The target is a bacterial thioredoxin-dependent peroxiredoxin.

Target sequence: MARLEPGDQAPDFTLPSDTGEQVSLRDLRGRKLVLFFYPAAMTPGCTTEACDFRDSLGALQAAGYEVVGISKDEPARLARFREKEGLTYPLLGDPSLEVLKAYGAYGEKQNYGKTVQGVIRSTIVLDEDGTVTLARYNIKAKGHVASLSKALGLGA

Starting minibinder sequence: DEELKRRVERILDIYYEYYQEFIRQLRQQNPQGQNQQIEQIEEDFEDFFQFMYDLKDQPEELYEFLF

Here is the predicted structure of the unmutated complex.
């Protein structure tokens, strides 16, 4: 479950969206892509991050990026998340954890003196060919989208 | 098992609604002041929610935590 680095070819996936439609990385080829991996829909940090991406989506799209969110949640819960927060980009579910693990976004975390396995908040940016151009792991949600936008040359 | 996981998830969803209203009220009472204290409260709740959402998917660990 190695973490990705710039220059790596992103692992392929086919995942259900919140609408039930199957979305694959192959279907997204030809566009630059921001994949953000978050622990769980409808939690404080994940809501902040998802809403920040929603608010920045126009600027990201104008720069040639599409945004896709991936979590371990089932499609029905993602649909409620979209409706509750007015999200406007694809939300994909990985309840089997296969894609999260392949992207290095799942591993050991410590909380309350206990080691558990969990989703690592991460963002992977891909070029039009699915090659990683930026990879961030262990992200704090607050301020992340603004920092990412700056790194991508937006609003500078 | 799967039913316990689903029940924990439903409880956490309800608790999240209360959390959101609680934070909204705190920010209304302190529009410009005490932002550091509110941010710390938000971080503590985020840590709790992340822990529970990770734990619910690990049945042996969830059972051990609850017992």
């Amino acid at each position: 479950m190695a973490r990705l680095e710039p220059g790596d070819q992103a692992p392929d996936f086919t995942l259900p969206s919140d609408t039930g439609e199957q979305v694959s990385l192959r279907d997204l080829r030809g566009r630059k892509l921001v994949l953000f991996f978050y622990p769980a829909a409808m939690t404080p940090g994940c809501t902040t991050e998802a809403c920040d991406f929603r608010d920045s989506l126009g600027a990201l799209q104008a720069a040639g990026y599409e945004v896709v969110g991936i979590s371990k949640d089932e499609p029905a819960r993602l649909a409620r998340f979209r409706e509750k927060e007015g999200l406007t980009y694809p939300l994909l579910g990985d309840p089997s954890l296969e894609v999260l693990k392949a992207y290095g976004a799942y591993g050991e975390k410590q909380n309350y003196g206990k080691t558990v396995q969990g989703v690592i908040r991460s963002t992977i940016v891909l070029d039009e060919d699915g090659t990683v151009t930026l990879a961030r792991y262990n992200i704090k949600a607050k301020g992340h989208v603004a920092s990412l936008s700056k790194a991508l040359g937006l609003g500078a | 098992d799967e039913e316990l996981k689903r029940r924990v998830e439903r409880i956490l969803d309800i608790y999240y609604e209360y959390y959101q209203e609680f934070i909204r009220q705190l920010r209304q009472q302190n529009p410009q002041g005490q932002n550091q204290q509110i941010e710390q409260i938000e971080e503590d709740f985020e840590d709790f929610f992340q822990f529970m959402y990770d734990l619910k998917d690990q049945p042996e660990e969830l059972y051990e935590f609850l017992f």

All structures and effects on binding described here are computed, drawn from a model's assessment of each interface, and none has been measured.

The first variant combines E39D and Y53P. Binder Glu39 only grazes target Lys142, while binder Tyr53 rests against target Ala40, Thr43 and Arg77 and hydrogen bonds to Arg77 and, through its backbone, Lys72. Relative to the parent sequence, meaning the best design so far, the pair is likely detrimental to binding. No reliable complex emerges. Proline removes the ring and probably disrupts the binder's second helix, though its effect is not isolated.

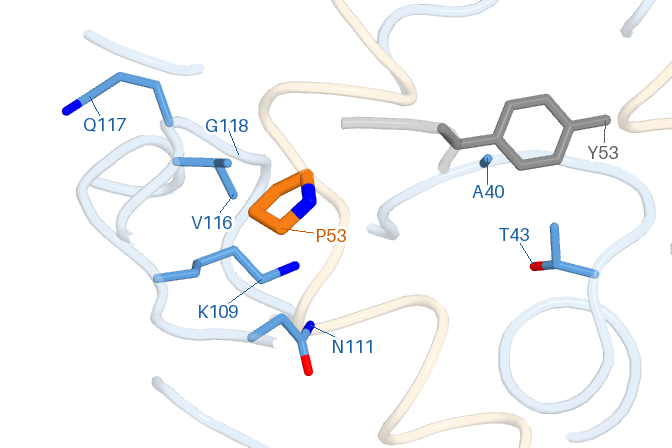
Y53P on the parent's pose near target Ala40, Thr43 and Lys109, with the old side chain gray, the new one orange and target residues blue. Throughout, dashed lines are the polar contacts of just the one model drawn; the text goes by what most predictions agree on, which may be fewer bonds.

E17D and F45I alter binder Glu17, which forms a salt bridge with target Lys84, and binder Phe45, which brushes target Pro44. Compared with the parent sequence, they produce equivalent predicted binding and are not kept. Aspartate retains the bridge and isoleucine the faint contact, suggesting that both positions tolerate a smaller residue of similar chemistry.

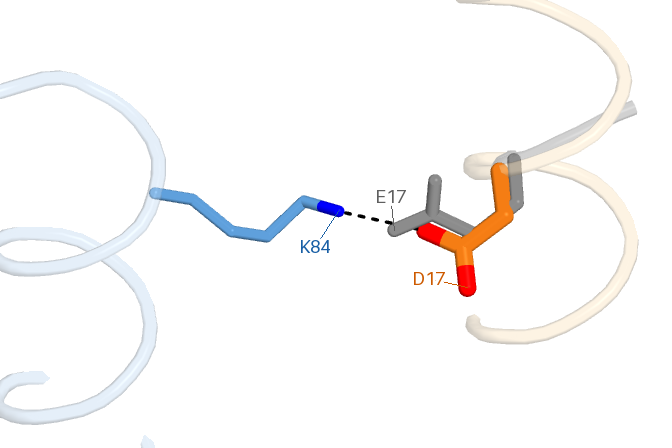
E17D beside target Lys84.

E9Q and E42A remove two binder acids: Glu9, at the fringe of target Arg77, and Glu42, which has no steady partner. Set against the parent sequence, this variant is predicted to be a weaker binder. Its placement is uncertain, and such sparse original contacts do not explain the loss.

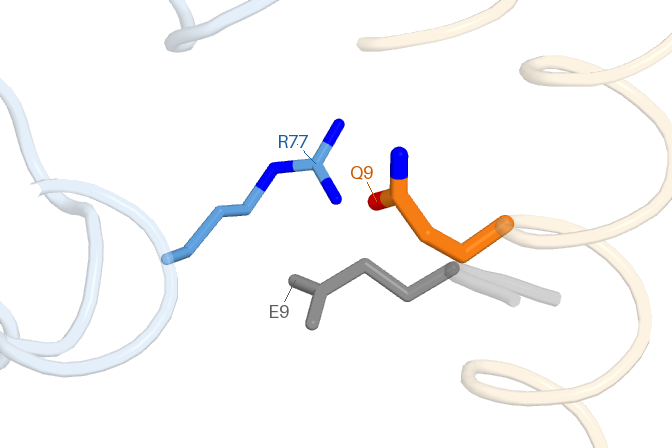
E9Q beside target Arg77.

Next come E46V and Q58R. Binder Glu46 pairs with target Arg121 and hydrogen bonds to the backbone of target Gly45; Gln58, in a binder loop, lies against target Gln117 and bonds to its backbone. The changes are likely to harm binding relative to the parent sequence. The model finds no dependable arrangement. Valine cannot make glutamate's polar contacts, and arginine adds positive charge near a lysine-rich surface, so either could contribute.

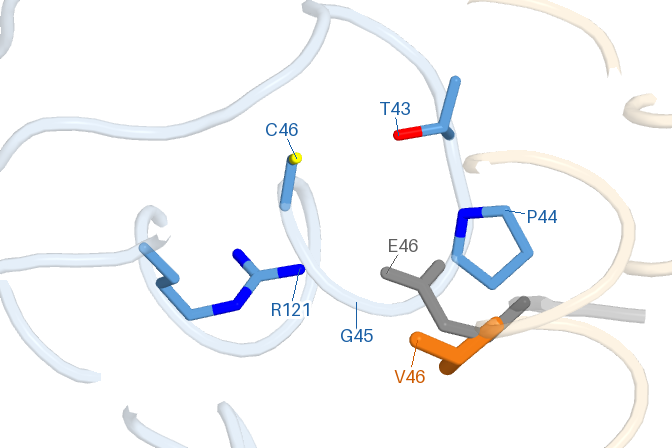
E46V near target Pro44, Gly45 and Arg121.

L55Q and Q58V replace binder Leu55, which skims target Val116, and binder Gln58, the partner of target Gln117. They produce looser predicted binding than the parent sequence. The binder has no well-defined position. Valine's side chain cannot hydrogen bond to the target backbone, which may matter, as may the loss of the hydrophobic leucine.

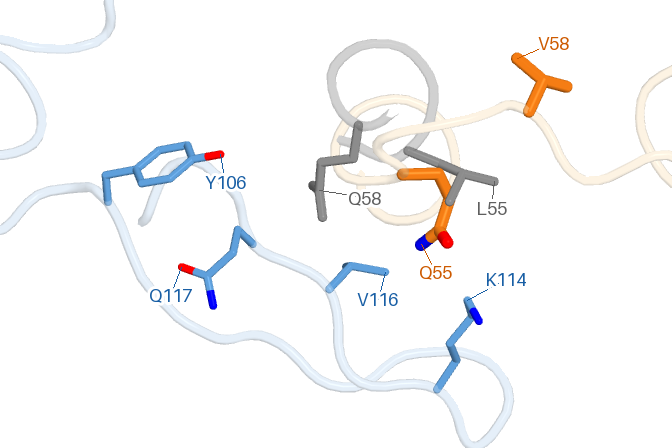
Q58V and L55Q overlaid on the parent's pose, with target Val116 and Gln117.

F45T and F51R exchange two rings on the binder's second helix: Phe45, marginally in contact with target Pro44, and Phe51, which lies against target Asn111 and Tyr112. The variant is expected to be a weaker binder than the parent sequence. It cannot be placed with confidence. Arginine may be a poor substitute for aromatic packing so close to target Lys109 and Lys114.

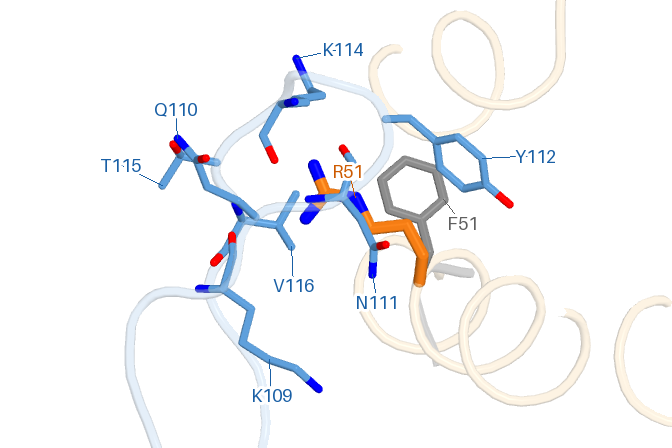
F51R on the parent's pose, near target Asn111, Tyr112 and Lys114.

Y16F and Y53F each remove a hydroxyl. Tyr16, on the binder's first helix, contacts target Met42, Thr43, Pro44 and Lys84 and hydrogen bonds to Thr47; binder Tyr53 covers target Ala40, Thr43 and Arg77 and bonds to that arginine. The pair is likely beneficial for binding relative to the parent sequence, and both changes are carried forward. The rings keep most of their packing without the hydroxyl bonds, and binder Glu9 gains a salt bridge to target Arg77. This patch seems to reward nonpolar cover more than those hydrogen bonds.

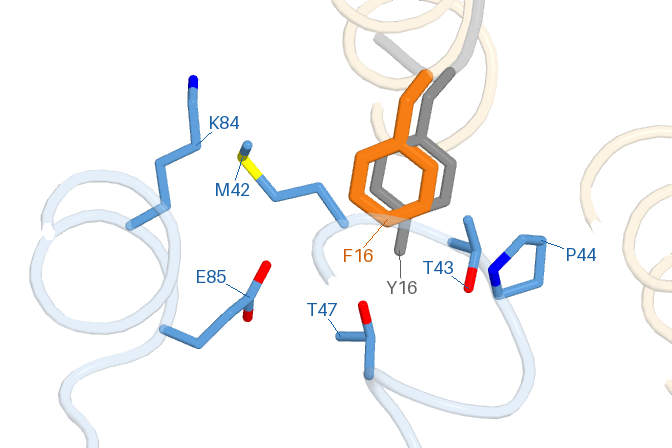
Y16F among target Met42, Thr43, Pro44 and Thr47.

E39K and D57N affect binder Glu39, now resting on target Lys142, and binder Asp57, which bridges to target Lys72. Compared with the new parent sequence, they produce much looser predicted binding. No convincing complex forms in the model. Reversing one charge and neutralizing another, both beside target lysines, probably undermines electrostatic attraction.

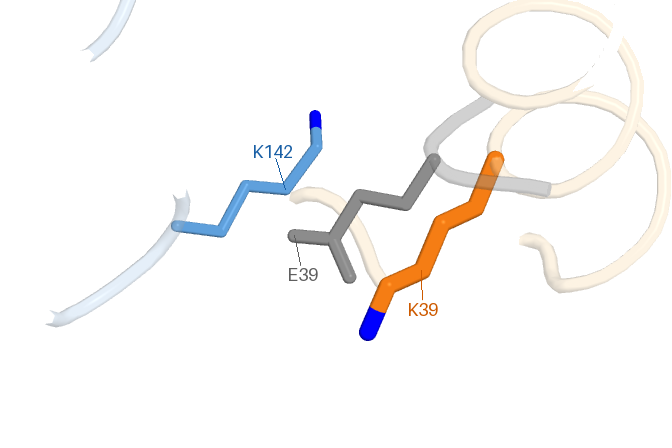
E39K on the parent's pose beside target Lys142.

In E46Q with F48W, the binder residues replaced are Glu46, partner of target Gly45 and Arg121, and Phe48, which leans on target Tyr112. The variant is computed to be a weaker binder than the parent sequence. Gln46 contacts target Pro44, Gly45 and Thr48 but forms no bridge to Arg121, and Trp48 hardly reaches target Tyr112. The binder's first helix also loses bridges to target Arg77 and Arg80. Leaving Arg121 without an acid is one plausible cost.

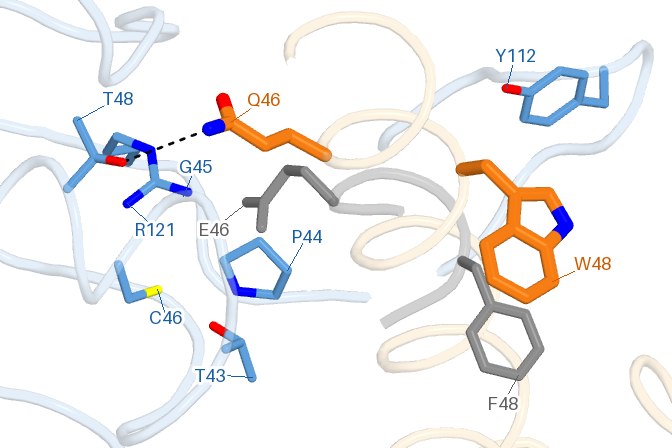
E46Q and F48W with target Gly45, Thr48, Tyr112 and Arg121.

E42Q and D57I change binder Glu42, which just reaches target Pro44, and binder Asp57, the counter-charge to target Lys72. Relative to the parent sequence, they are likely very detrimental to binding. The binding geometry is unresolved. Both variants that remove Asp57 fare very badly, which points to its salt bridge, although each also removes another acid.

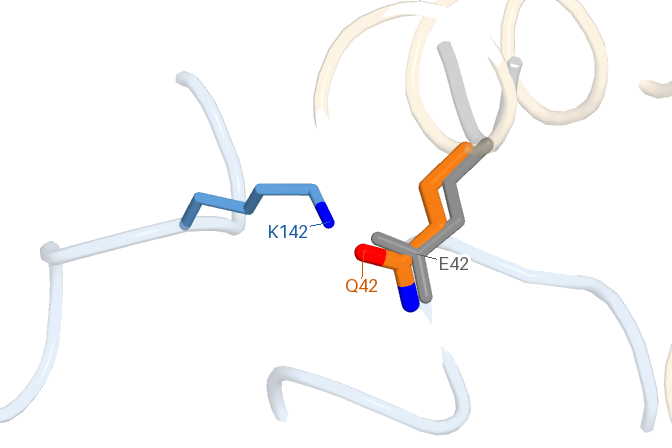
E42Q overlaid on the parent's pose, with target Lys142.

D47R and Q50D sit midway along the binder's second helix. Asp47 lightly touches target Asn111 and Tyr112, while Gln50 lies on target Pro39 and hydrogen bonds to Lys109. Together the changes produce tighter predicted binding than the parent sequence, and both are kept. Arg47 settles against target Asn111 and Tyr112, Asp50 stays on Pro39 and pairs with target Arg121, and binder Phe48 gains a backbone hydrogen bond to Tyr112. Arginine's longer reach and the new charge pair may both help.

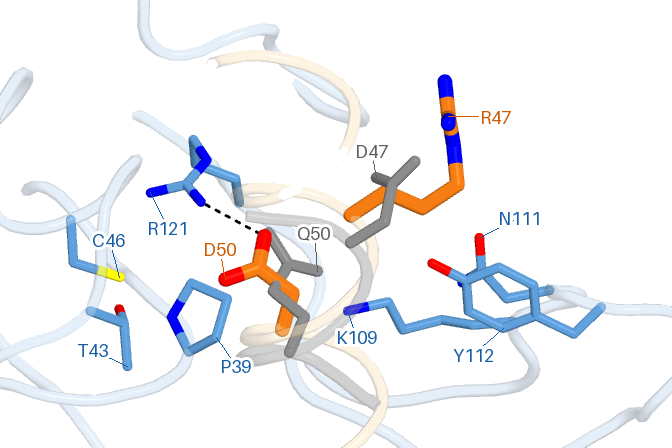
Q50D and D47R with target Pro39, Asn111, Tyr112 and Arg121.

Q36P and F53Y replace binder Gln36, which has no lasting target contact, and binder Phe53, which covers target Ala40, Thr43 and Arg77. Set against the parent sequence, the variant is a weaker predicted binder. Tyr53 regains its hydrogen bond to target Arg77, Pro36 finds no partner, and binder Glu39 loses a salt bridge to target Lys142. Proline may disturb the second helix, so the hydroxyl alone cannot be blamed.

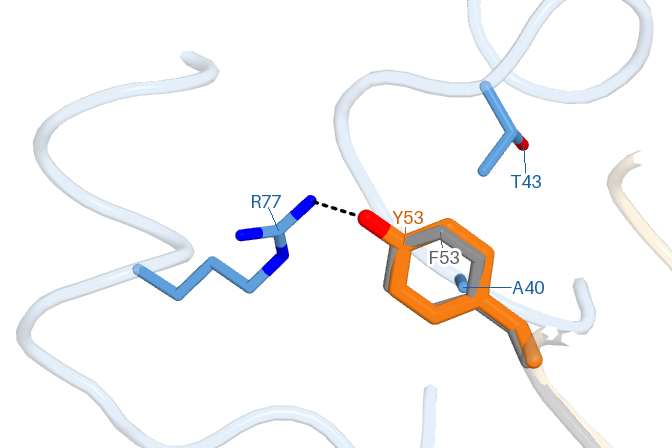
F53Y against target Ala40, Thr43 and Arg77.

Q58F and F65I involve binder Gln58, bonded to the backbone of target Gln117, and Phe65 on the binder's third helix, which grazes target Lys114. They are likely unfavorable for binding relative to the parent sequence. Both new side chains pack against those same partners, but the hydrogen bond disappears, as do the links from binder Asp54 to target Val119 and binder Glu61 to target Lys114. Nonpolar contact apparently does not repay these polar losses.

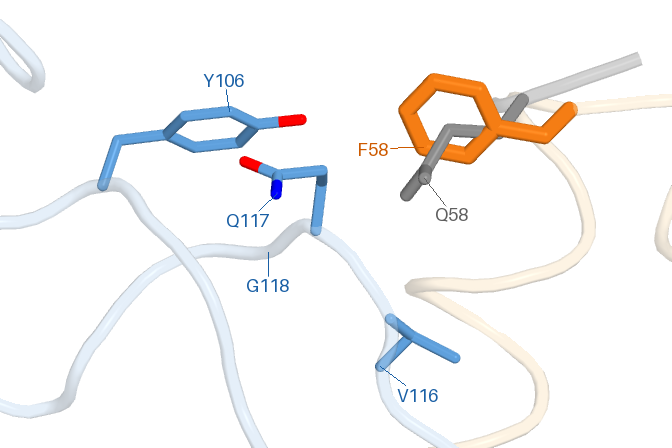
Q58F near target Tyr106, Val116 and Gln117.

Y19G and E61D shorten binder Tyr19, which rests on target Pro44, and binder Glu61, which lies along target Lys114 and pairs with its charge. Compared with the parent sequence, they produce far looser modelled binding. Neither new residue holds a target contact. Glycine probably uncovers Pro44 and destabilizes the first helix, while aspartate seems too short to reach the lysine.

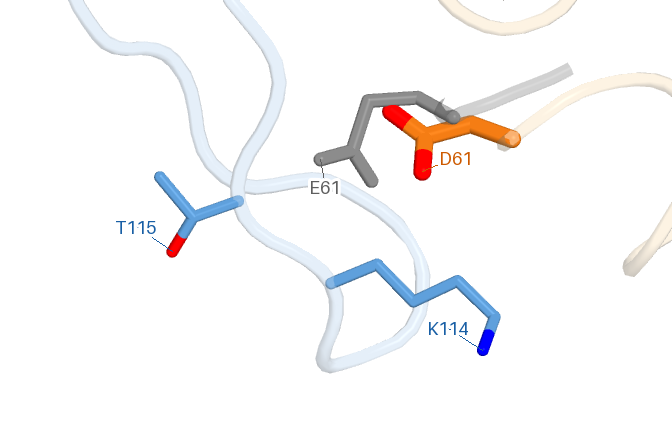
E61D near target Lys114 and Thr115.

F53V and L55R replace the binder ring over target Ala40, Thr43 and Arg77 and the binder leucine at the edge of target Lys114 and Val116. This variant is predicted to be a much weaker binder than the parent sequence. Val53 touches target Pro39 and Ala40 but gives up Thr43 and Arg77, and Arg55 makes only glancing contacts. Valine is probably too small for the site, though contacts also shift elsewhere along the helix.

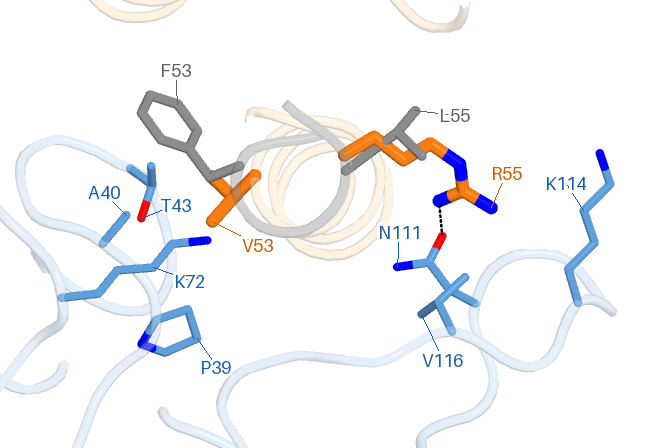
F53V and L55R with target Pro39, Ala40, Thr43, Lys114 and Val116.

E39D and D54N modify binder Glu39, paired with target Lys142, and binder Asp54, which bridges target Lys72 and Lys109, sits on Gly118 and bonds to the backbone of Val119. Relative to the parent sequence, the pair is likely detrimental to binding. Asn54 keeps the Gly118 and Val119 contacts but neither bridge, and Asp39 scarcely reaches Lys142. Charge appears to matter at the one position and length at the other.

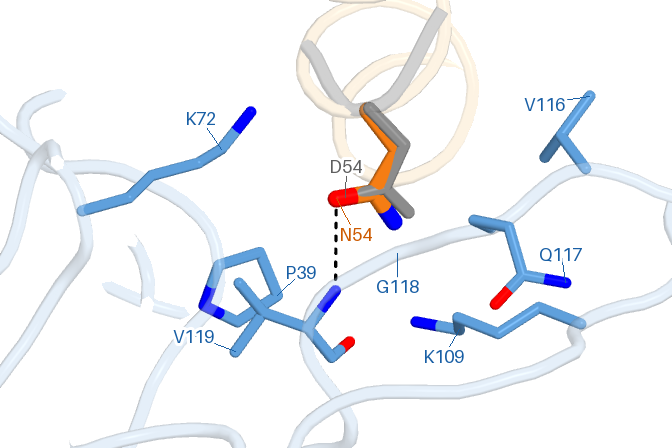
D54N among target Lys72, Lys109, Gly118 and Val119.

F45A and E46F change neighbors in the binder: Phe45 brushes target Pro44, and Glu46 contacts target Gly45 and bridges to Arg121. They produce tighter predicted binding than the parent sequence and are carried forward. Ala45 fits against target Pro44, while Phe46 spreads across target Pro44, Gly45, Thr48 and Ala141. Unlike the earlier variants at position 46, this one has binder Asp50 to pair with Arg121, which may free the position for a large nonpolar ring.

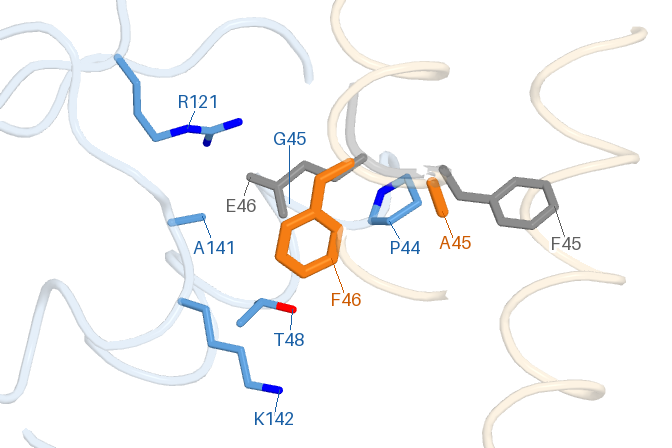
E46F and F45A with target Pro44, Gly45, Thr48, Arg121 and Ala141.

E43Y and D54N replace binder Glu43, now only just touching target Lys140, and binder Asp54, still paired with target Lys72 and Lys109. Set against the parent sequence, the variant is expected to be a far weaker binder. The model cannot settle on a placement. A second setback with Asn54 supports a need for negative charge there, though the tyrosine may add to the damage.

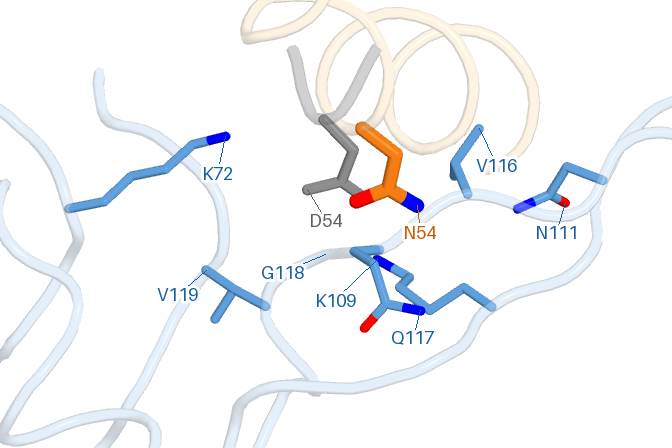
D54N on the parent's pose, near target Lys72, Lys109 and Val119.

F16Y and F53E alter binder Phe16, which contacts target Met42, Thr43, Pro44, Thr47 and Lys84, and binder Phe53, over target Ala40, Thr43 and Arg77. They are likely to be highly detrimental to binding relative to the parent sequence. Tyr16 hydrogen bonds to Thr47 but leaves Lys84, Glu53 loses the packing against Arg77, and the bridges from binder Glu9 to target Arg77 and binder Asp54 to target Lys72 vanish. Putting a charge where a ring was packed is plausibly the larger cost.

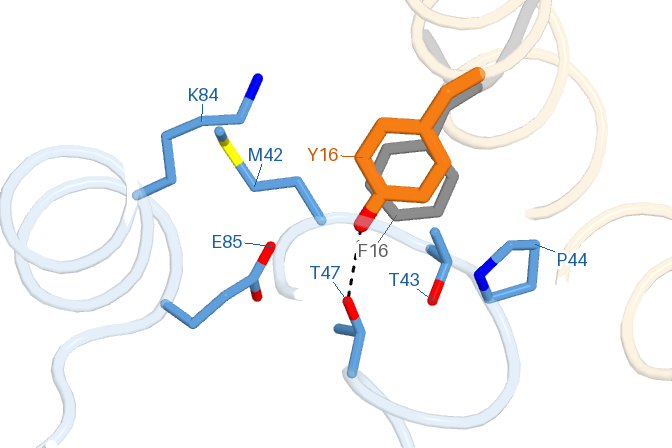
F16Y among target Met42, Thr43, Pro44, Thr47 and Lys84.

The best design overall carries Y16F, F45A, E46F, D47R, Q50D and Y53F. It is predicted to bind far better than the starting design, and its interface is modelled with confidence.

Final sequence: DEELKRRVERILDIYFEYYQEFIRQLRQQNPQGQNQQIEQIEEDAFRFFDFMFDLKDQPEELYEFLF

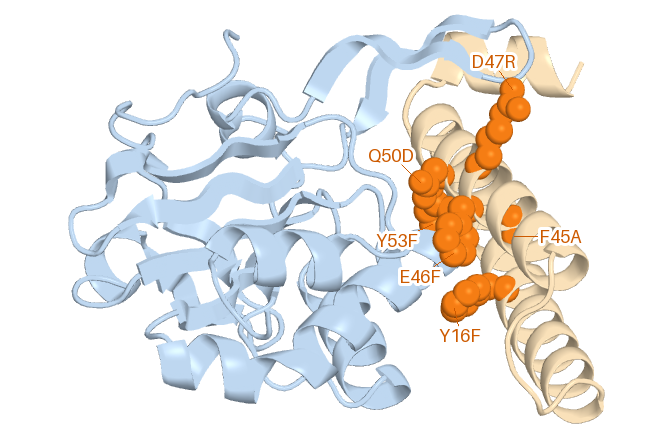
The final complex, with the target pale blue, the binder pale orange and side chains that differ from the start as orange spheres.

The predictions favor a binder that covers the target's Ala40 to Thr48 stretch with aromatic side chains: phenylalanine at binder positions 16, 46, 49 and 53, with Tyr19 and a small Ala45 against target Pro44. Alongside, binder Arg47 and Phe51 supply long or flat side chains for the region around target Tyr112, and binder Gln58 offers a hydrogen bond to the backbone of target Gln117.

Around this core, they favor acids that reach the target's basic residues. In binder-to-target order, the main pairs are Asp50 with Arg121, Asp54 with Lys72 and Lys109, Asp57 with Lys72, Glu61 with Lys114, Glu9 and Asp13 with Arg77, and either acid at position 17 with Lys84.

They disfavor neutralizing binder Asp54 or Asp57, shortening Tyr19 or Glu61, replacing Glu39 or Gln58, putting a small or charged residue at position 53, and introducing proline into the second helix. Giving up the acid at position 46 is favored only in the variant where another acid serves target Arg121. Because every variant carries two changes, each single-position preference remains an inference.